A valine in the glycine-rich N-terminal tail is the most distinctive residue of this site on a cystatin domain-containing protein, jutting out from a stretch with few side chains. The tail, a neighbouring sheet and two loops formed the surface facing a helical minibinder of 90 residues. All structures and effects here were computed by structure prediction, and binding was never measured.

Target sequence: MSTMVGGVGQARPVDDELRSVVSQVRGDIEAKAGKQFETFEPVSYATQVVAGTHFFIKVNVGDSHLHAKVFRSLPPVSFEVKEVQLGKTAEDPVNSF

Starting binder, the first baseline: SKRNLAEMIKWLKRFLKELEENLEDFVAQGDGSAAEALRKFRKFLRKFQRLVDNGEPSHRKLRKLFEEFAKFPHFAKYRDMFRALFDYYQ

A model of the two together, with the target as the first chain:
Amino acid sequence: MSTMVGGVGQARPVDDELRSVVSQVRGDIEAKAGKQFETFEPVSYATQVVAGTHFFIKVNVGDSHLHAKVFRSLPPVSFEVKEVQLGKTAEDPVNSF
Amino acid sequence: SKRNLAEMIKWLKRFLKELEENLEDFVAQGDGSAAEALRKFRKFLRKFQRLVDNGEPSHRKLRKLFEEFAKFPHFAKYRDMFRALFDYYQ
């Protein structure tokens, strides 16, 4: 009985994989947030192995942070922004929604 | 086709890497069930690598290997994902 296998992992600093994901979804994140951001700097993320990958992403948007939940599917690859939470701080944990 | 096989192996490798990292995260948190899962996972990973590196990997062989992987209770939740992936690259 392994309820933790495939749970949300630990937060990691931004890397090239995350930058690639964010480049695909920034517009969708802004659409869901209802505004465009002048500052949009990915900071950290956690992942969950599902039928594809959930990304739980912290983005510095200047005065505050946002957290975004993004799904990357199995092939054929597509991306879906599932949720955006505004008004976060740098210290708010990102690895659960 | 040979291209489909290579792409499928690429995605399987990505999944295995992500799952190993996930298991390592929970082991680091002291989860004993994750430690057992990680030991079984690494034994499987060696079988996978031998097939890919030294065997003659094929869609059928890989599908069979991952069906066996999904028989472990720790990994049974991925059975339908594997079937979908293998069906896509068929």

All substitutions were in the binder. The first design, p.Glu21Arg, changed a helix 1 residue that only grazed target Arg12. It was predicted to improve binding and became the baseline. Arg21 packed against Arg12 despite their like charges. Arginines can stack their flat ends, so the added contact may have outweighed the repulsion.

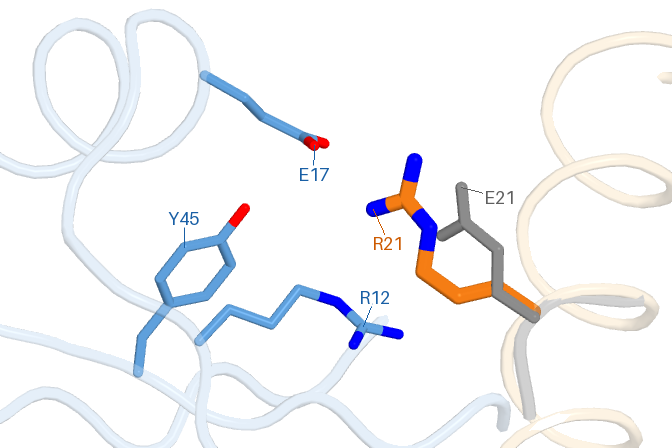
Close-up of p.Glu21Arg, with the old side chain gray, the new one orange, and target Arg12, Glu17 and Tyr45 blue. In every panel, a dashed line is a polar contact in that particular model; some don't hold up in repeat predictions, and the text doesn't count them.

Next came p.Phe15Leu + p.Glu18Lys + p.Asp31Glu + p.Ser33Met. Phe15 had rested on target Val49, Glu18 had bonded to target Thr53 and Arg72, and the other two lay by the tail. The design scored far below the baseline. Leu15 moved to target Leu74, Met33 met target Met4, and Lys18 paired with target Glu17 but faced the positive Arg72. The charge reversal and the smaller side chain at 15 were both plausible causes.

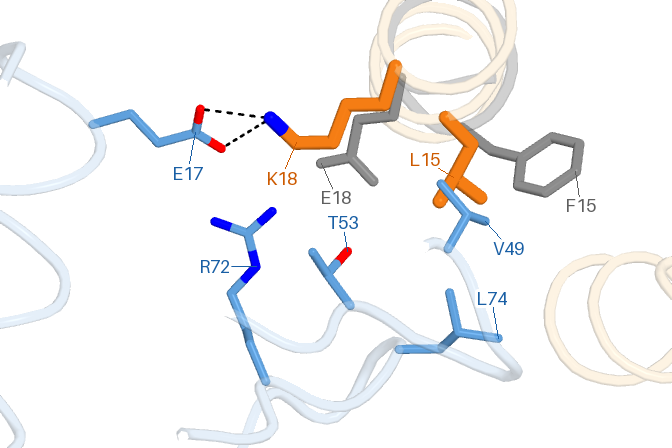
p.Glu18Lys and p.Phe15Leu with target Glu17, Val49, Thr53, Arg72 and Leu74.

In helix 3, p.Lys71Ala trimmed a residue with no lasting target contact. Predicted binding was essentially unchanged, and the baseline stayed. Alanine made no contact either, presumably being too far from the interface to matter.

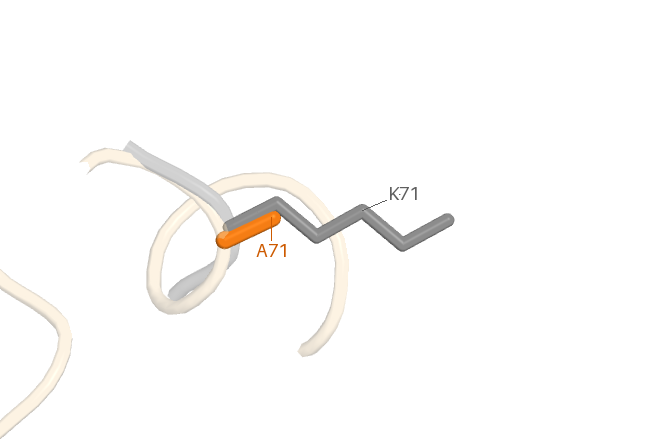
p.Lys71Ala, with no target residue near enough to draw.

In p.Trp11Phe + p.Arg21Glu + p.Gln29Glu + p.Pro57Ala, the old tryptophan had covered target Pro75 and Val77, and the arginine target Arg12. Gln29 had skimmed target Gln10, while Pro57 made no contact. The combination underperformed in silico. Phe11 kept only Pro75, and Glu21 formed a salt bridge with Arg12. Undoing the earlier gain at 21 or shrinking the ring at 11 could have been responsible.

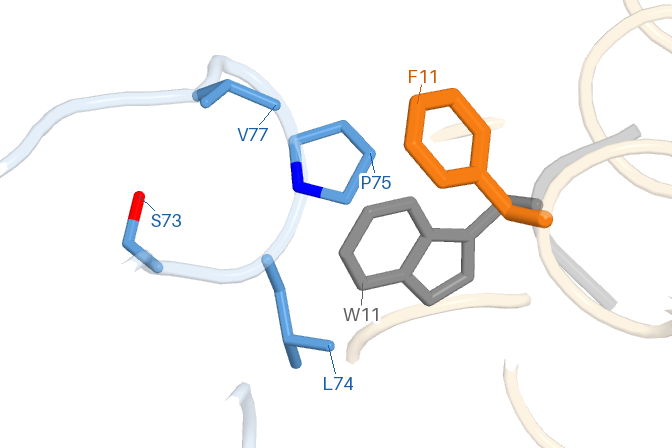
p.Trp11Phe beside target Ser73, Leu74, Pro75 and Val77.

Of the residues changed by p.Lys10Ala + p.Lys40Ile + p.Leu45Lys + p.Lys77Met, only Lys77 had reached the target, hydrogen bonding to the backbone of its tail valine, Val5. This design scored above the baseline, and all four substitutions were carried forward. Met77 lay against target Gly6, binder Phe26 and Tyr78 gained contact with Val5, and binder Asn22 switched its hydrogen bonding from the tail to the backbone of target Thr47. A more hydrophobic cradle for the tail may have helped, though no substitution was tested alone.

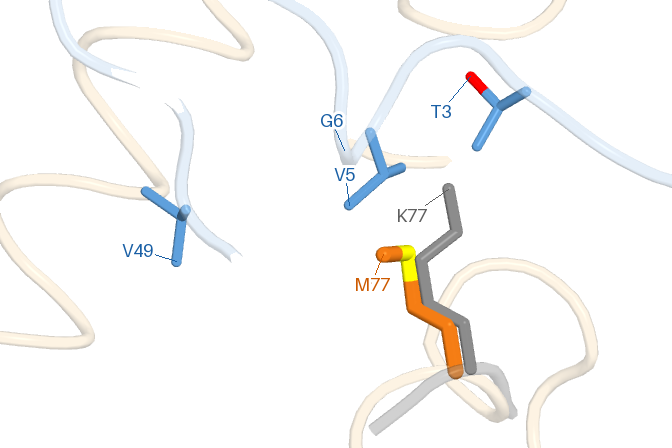
p.Lys77Met with target Thr3, Val5, Gly6 and Val49.

The design p.Arg21Gln + p.His74Ile + p.Phe75Arg + p.Met77His altered the partner of target Arg12 and three residues along the tail. His74 had touched it lightly, while Phe75 and Met77 had pressed on target Val5 and Gly6, respectively. The result was expected to be a much weaker binder. It could not be placed reliably on the target, so its contacts were unknown, although a charge beside Val5 was one possible problem.

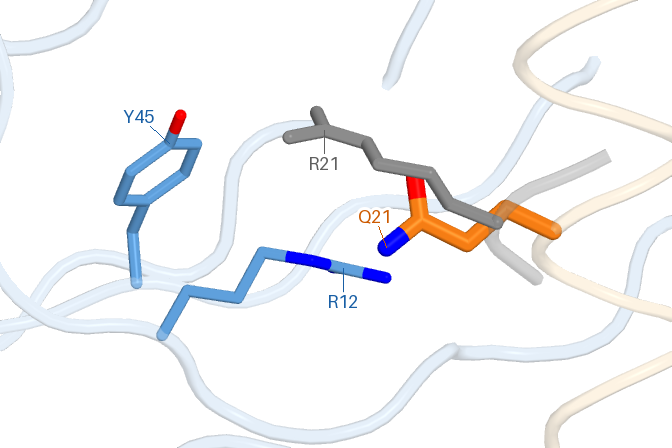
p.Arg21Gln near target Arg12 and Tyr45.

Then came p.Leu23Gly + p.Asp25Asn + p.Pro73Ala + p.Met81Gln. Leu23 had contacted target Val5, Asp25 had bonded to target Gln10 and Arg12, Pro73 had brushed target Met1, and Met81 had covered target Ala51 and Leu74. These were predicted to impair binding severely, and no dependable arrangement emerged. Giving up two hydrophobic side chains and a charge together was probably too much.

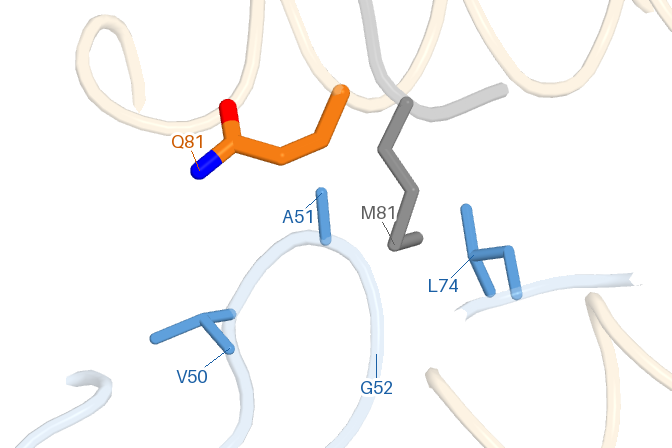
p.Met81Gln with target Val50, Ala51, Gly52 and Leu74.

In helix 4, p.Tyr78Phe removed just a hydroxyl. The tyrosine had nestled against target Val5, Val49 and Val50 and hydrogen bonded to the Val49 backbone. The change was predicted to destabilize the complex greatly. Phenylalanine retained Val5 and Val49 but lost the bond and Val50, while binder Leu23 and Phe26 came off Val5. The hydroxyl likely anchored the ring and, through it, the surrounding packing.

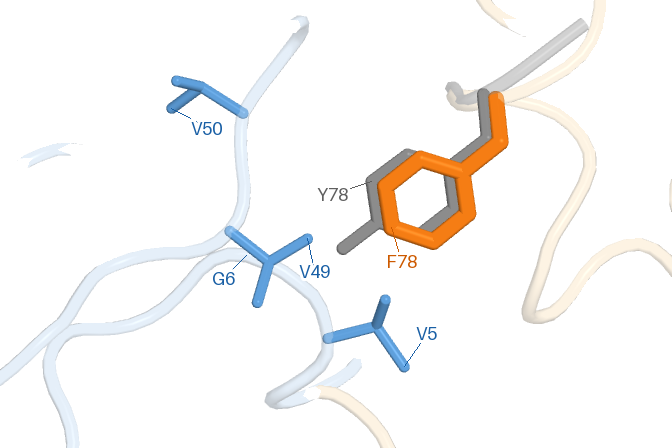
p.Tyr78Phe among target Val5, Gly6, Val49 and Val50.

With p.Arg21Trp, an indole replaced the arginine lying against target Arg12. It scored far below the baseline. Trp21 still packed there and added a backbone hydrogen bond, but binder Leu23 and Phe26 lost target Val5. The bulky ring may have nudged helix 1 off the tail.

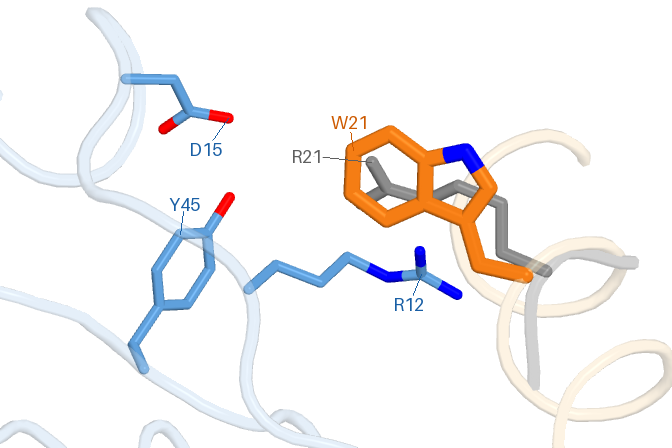
p.Arg21Trp with target Arg12, Asp15 and Tyr45.

Before p.Phe15Tyr + p.Leu19Ile + p.Asn22Leu + p.Phe75Tyr, the two phenylalanines had met target Val49 and Val5, respectively, Leu19 had lightly touched both, and Asn22 had bonded to target Thr47. The design underperformed badly in silico, and the binder shifted. Tyr15 moved to target Gly52 and Leu74, Leu22 settled on the tail, and Ile19 and Tyr75 had no steady partners. Leucine's side chain cannot hydrogen bond, which may have contributed, but the causes could not be separated.

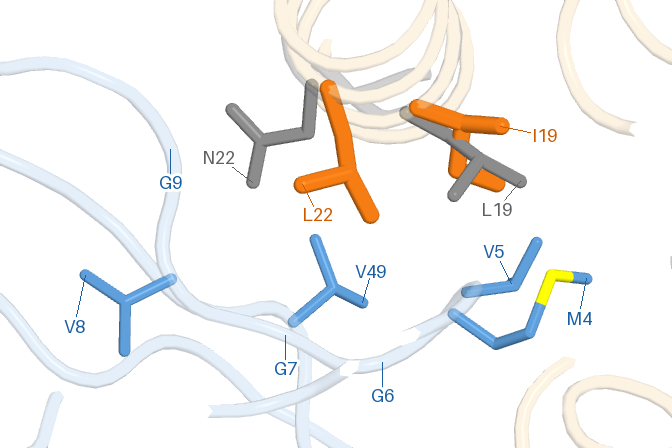
p.Asn22Leu and p.Leu19Ile with target Met4 through Gly9 and Val49.

The substitution p.Arg14Trp removed a positive charge from helix 1 close to target Arg72. It was predicted to impair binding. Trp14 contacted target Glu17 and Thr53, hydrogen bonding to the former, but binder Asp25 lost its salt bridge to target Arg12. That distant loss perhaps outweighed the local gains.

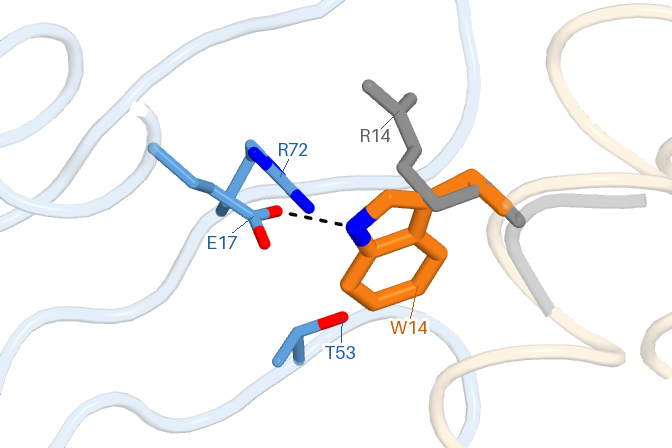
p.Arg14Trp near target Glu17, Thr53 and Arg72.

In p.Glu18Ile + p.Phe26Asp, the glutamate had been bonded to target Thr47 and touching Val49, and the phenylalanine had spanned target Met4, Val5, Gly7 and Val8. The pair scored far below the baseline. Ile18 made only glancing contacts, Asp26 bonded to the backbone of target Gly6, and binder Phe75 and Met77 let go of the tail. A small charged group was probably a poor replacement for a broad ring, though position 18 may have shared the blame.

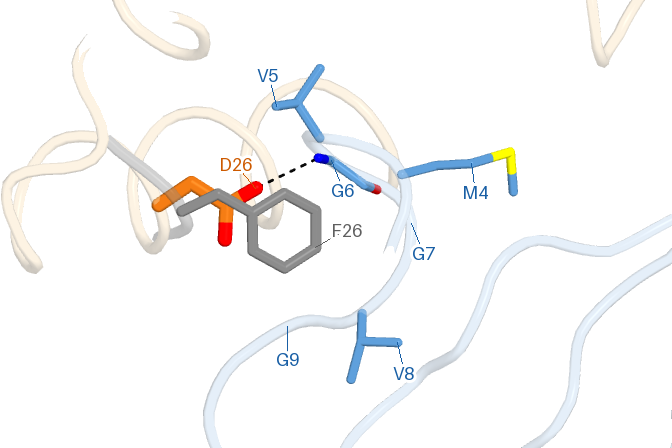
p.Phe26Asp along target Met4 through Gly9.

On its own, p.Leu19Ile moved a branch in a side chain just within reach of target Val5 and Val49. This design was expected to be a far weaker binder. Ile19 packed against Val49, but binder Asn22, Phe26 and Tyr78 lost target Thr47, Val5 and Val50, respectively. Branching next to the backbone may have disturbed a closely fitted region.

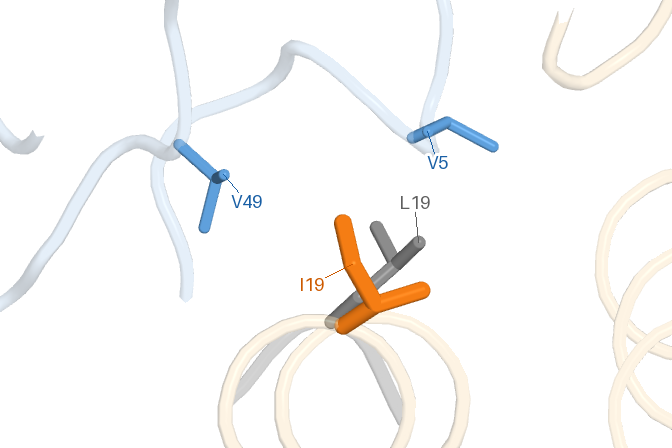
p.Leu19Ile with target Val5 and Val49.

At the end of helix 1, p.Gln29Phe enlarged a residue that had skimmed target Gln10. It underperformed the baseline in silico. The ring made fuller contact with Gln10, yet binder Leu23 and Phe26 lost target Val5, suggesting that packing at the rim came at the centre's expense.

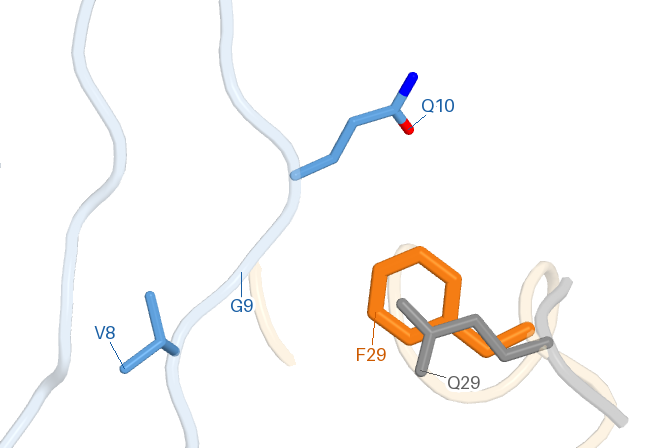
p.Gln29Phe beside target Val8, Gly9 and Gln10.

The pair p.Lys17Arg + p.Glu20Gly changed helix 1 residues that had no steady target partners. It was predicted to stabilize the complex and became the baseline. Binder Arg17 formed a salt bridge with target Glu17, binder Met77 gained target Val5, and Gly20 made no contact. The new bridge was the likeliest explanation, although an effect of the glycine could not be excluded.

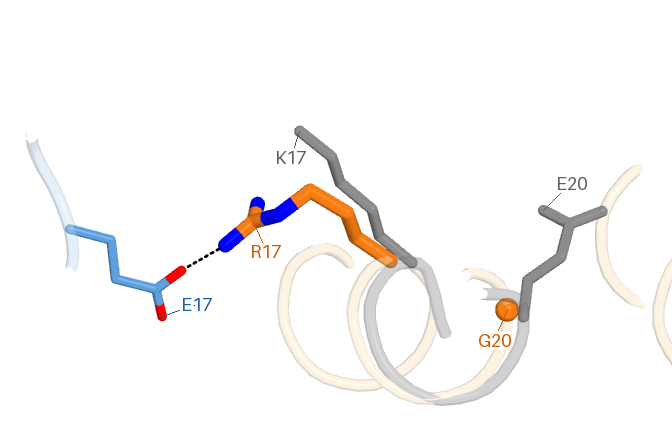
p.Lys17Arg and p.Glu20Gly with target Glu17.

With p.Tyr78His, a smaller polar ring replaced the tyrosine that lay on target Val49 and Val50 and bonded to the Val49 backbone. Predicted binding was greatly impaired. His78 scarcely reached Val49, and binder Met77 lost target Gly6. Together with the phenylalanine result, this suggested that the position needed both tyrosine's length and its hydroxyl.

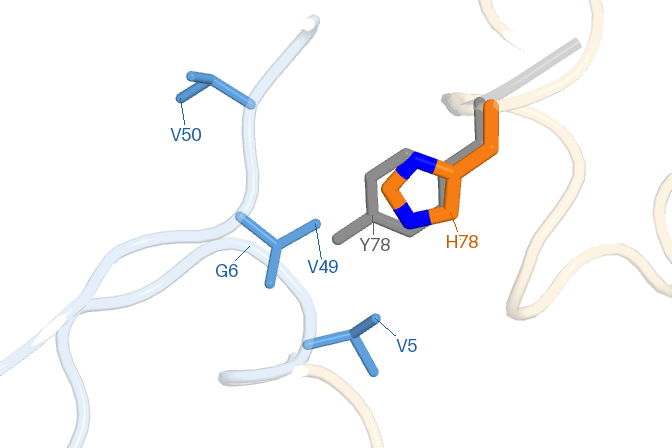
p.Tyr78His among target Val5, Gly6, Val49 and Val50.

The best design overall carried p.Lys10Ala + p.Lys17Arg + p.Glu20Gly + p.Glu21Arg + p.Lys40Ile + p.Leu45Lys + p.Lys77Met. It far outperformed the starting binder in silico, with a confidently predicted interface.

Final sequence: SKRNLAEMIAWLKRFLRELGRNLEDFVAQGDGSAAEALRIFRKFKRKFQRLVDNGEPSHRKLRKLFEEFAKFPHFAMYRDMFRALFDYYQ

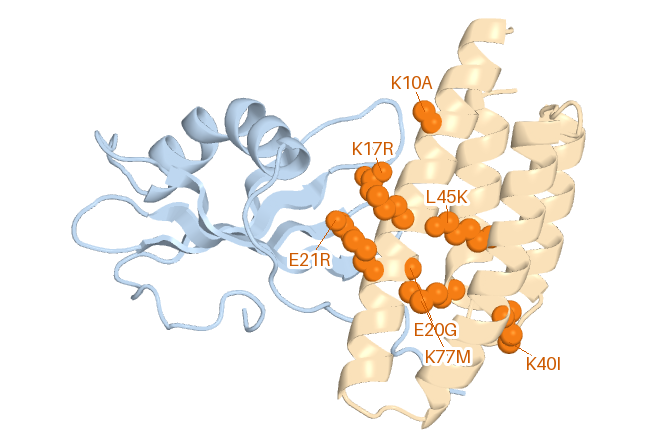
The final complex, with the target pale blue, the binder pale orange and the side chains that differ from the start as orange spheres.

For this target, the predictions favored a hydrophobic cradle around the tail and its Val5, supplied by binder Leu23, Phe26, Phe75 and Met77. Beside target Val49 they favored tyrosine at 78 to bond to the backbone and leucine over isoleucine at 19, with binder Phe15 packing nearby and Asn22 bonding to target Thr47. Binder Trp11, Met81, Leu85, Tyr88 and Tyr89 covered the target's Leu74 to Pro76 loop with large, mostly nonpolar side chains, though none was tested alone.

Along helix 1, the preferred pattern was acidic residues at 18 and 25, facing target Arg72 and Arg12, and arginines at 17 and 21, both of which paired with target Glu17 in the final model. The predictions disfavored the large aromatics tried at 14, 21 and 29, as well as combinations that put charges into the cradle. An extra contact at the edge did not pay off in these models when it loosened the hold on target Val5.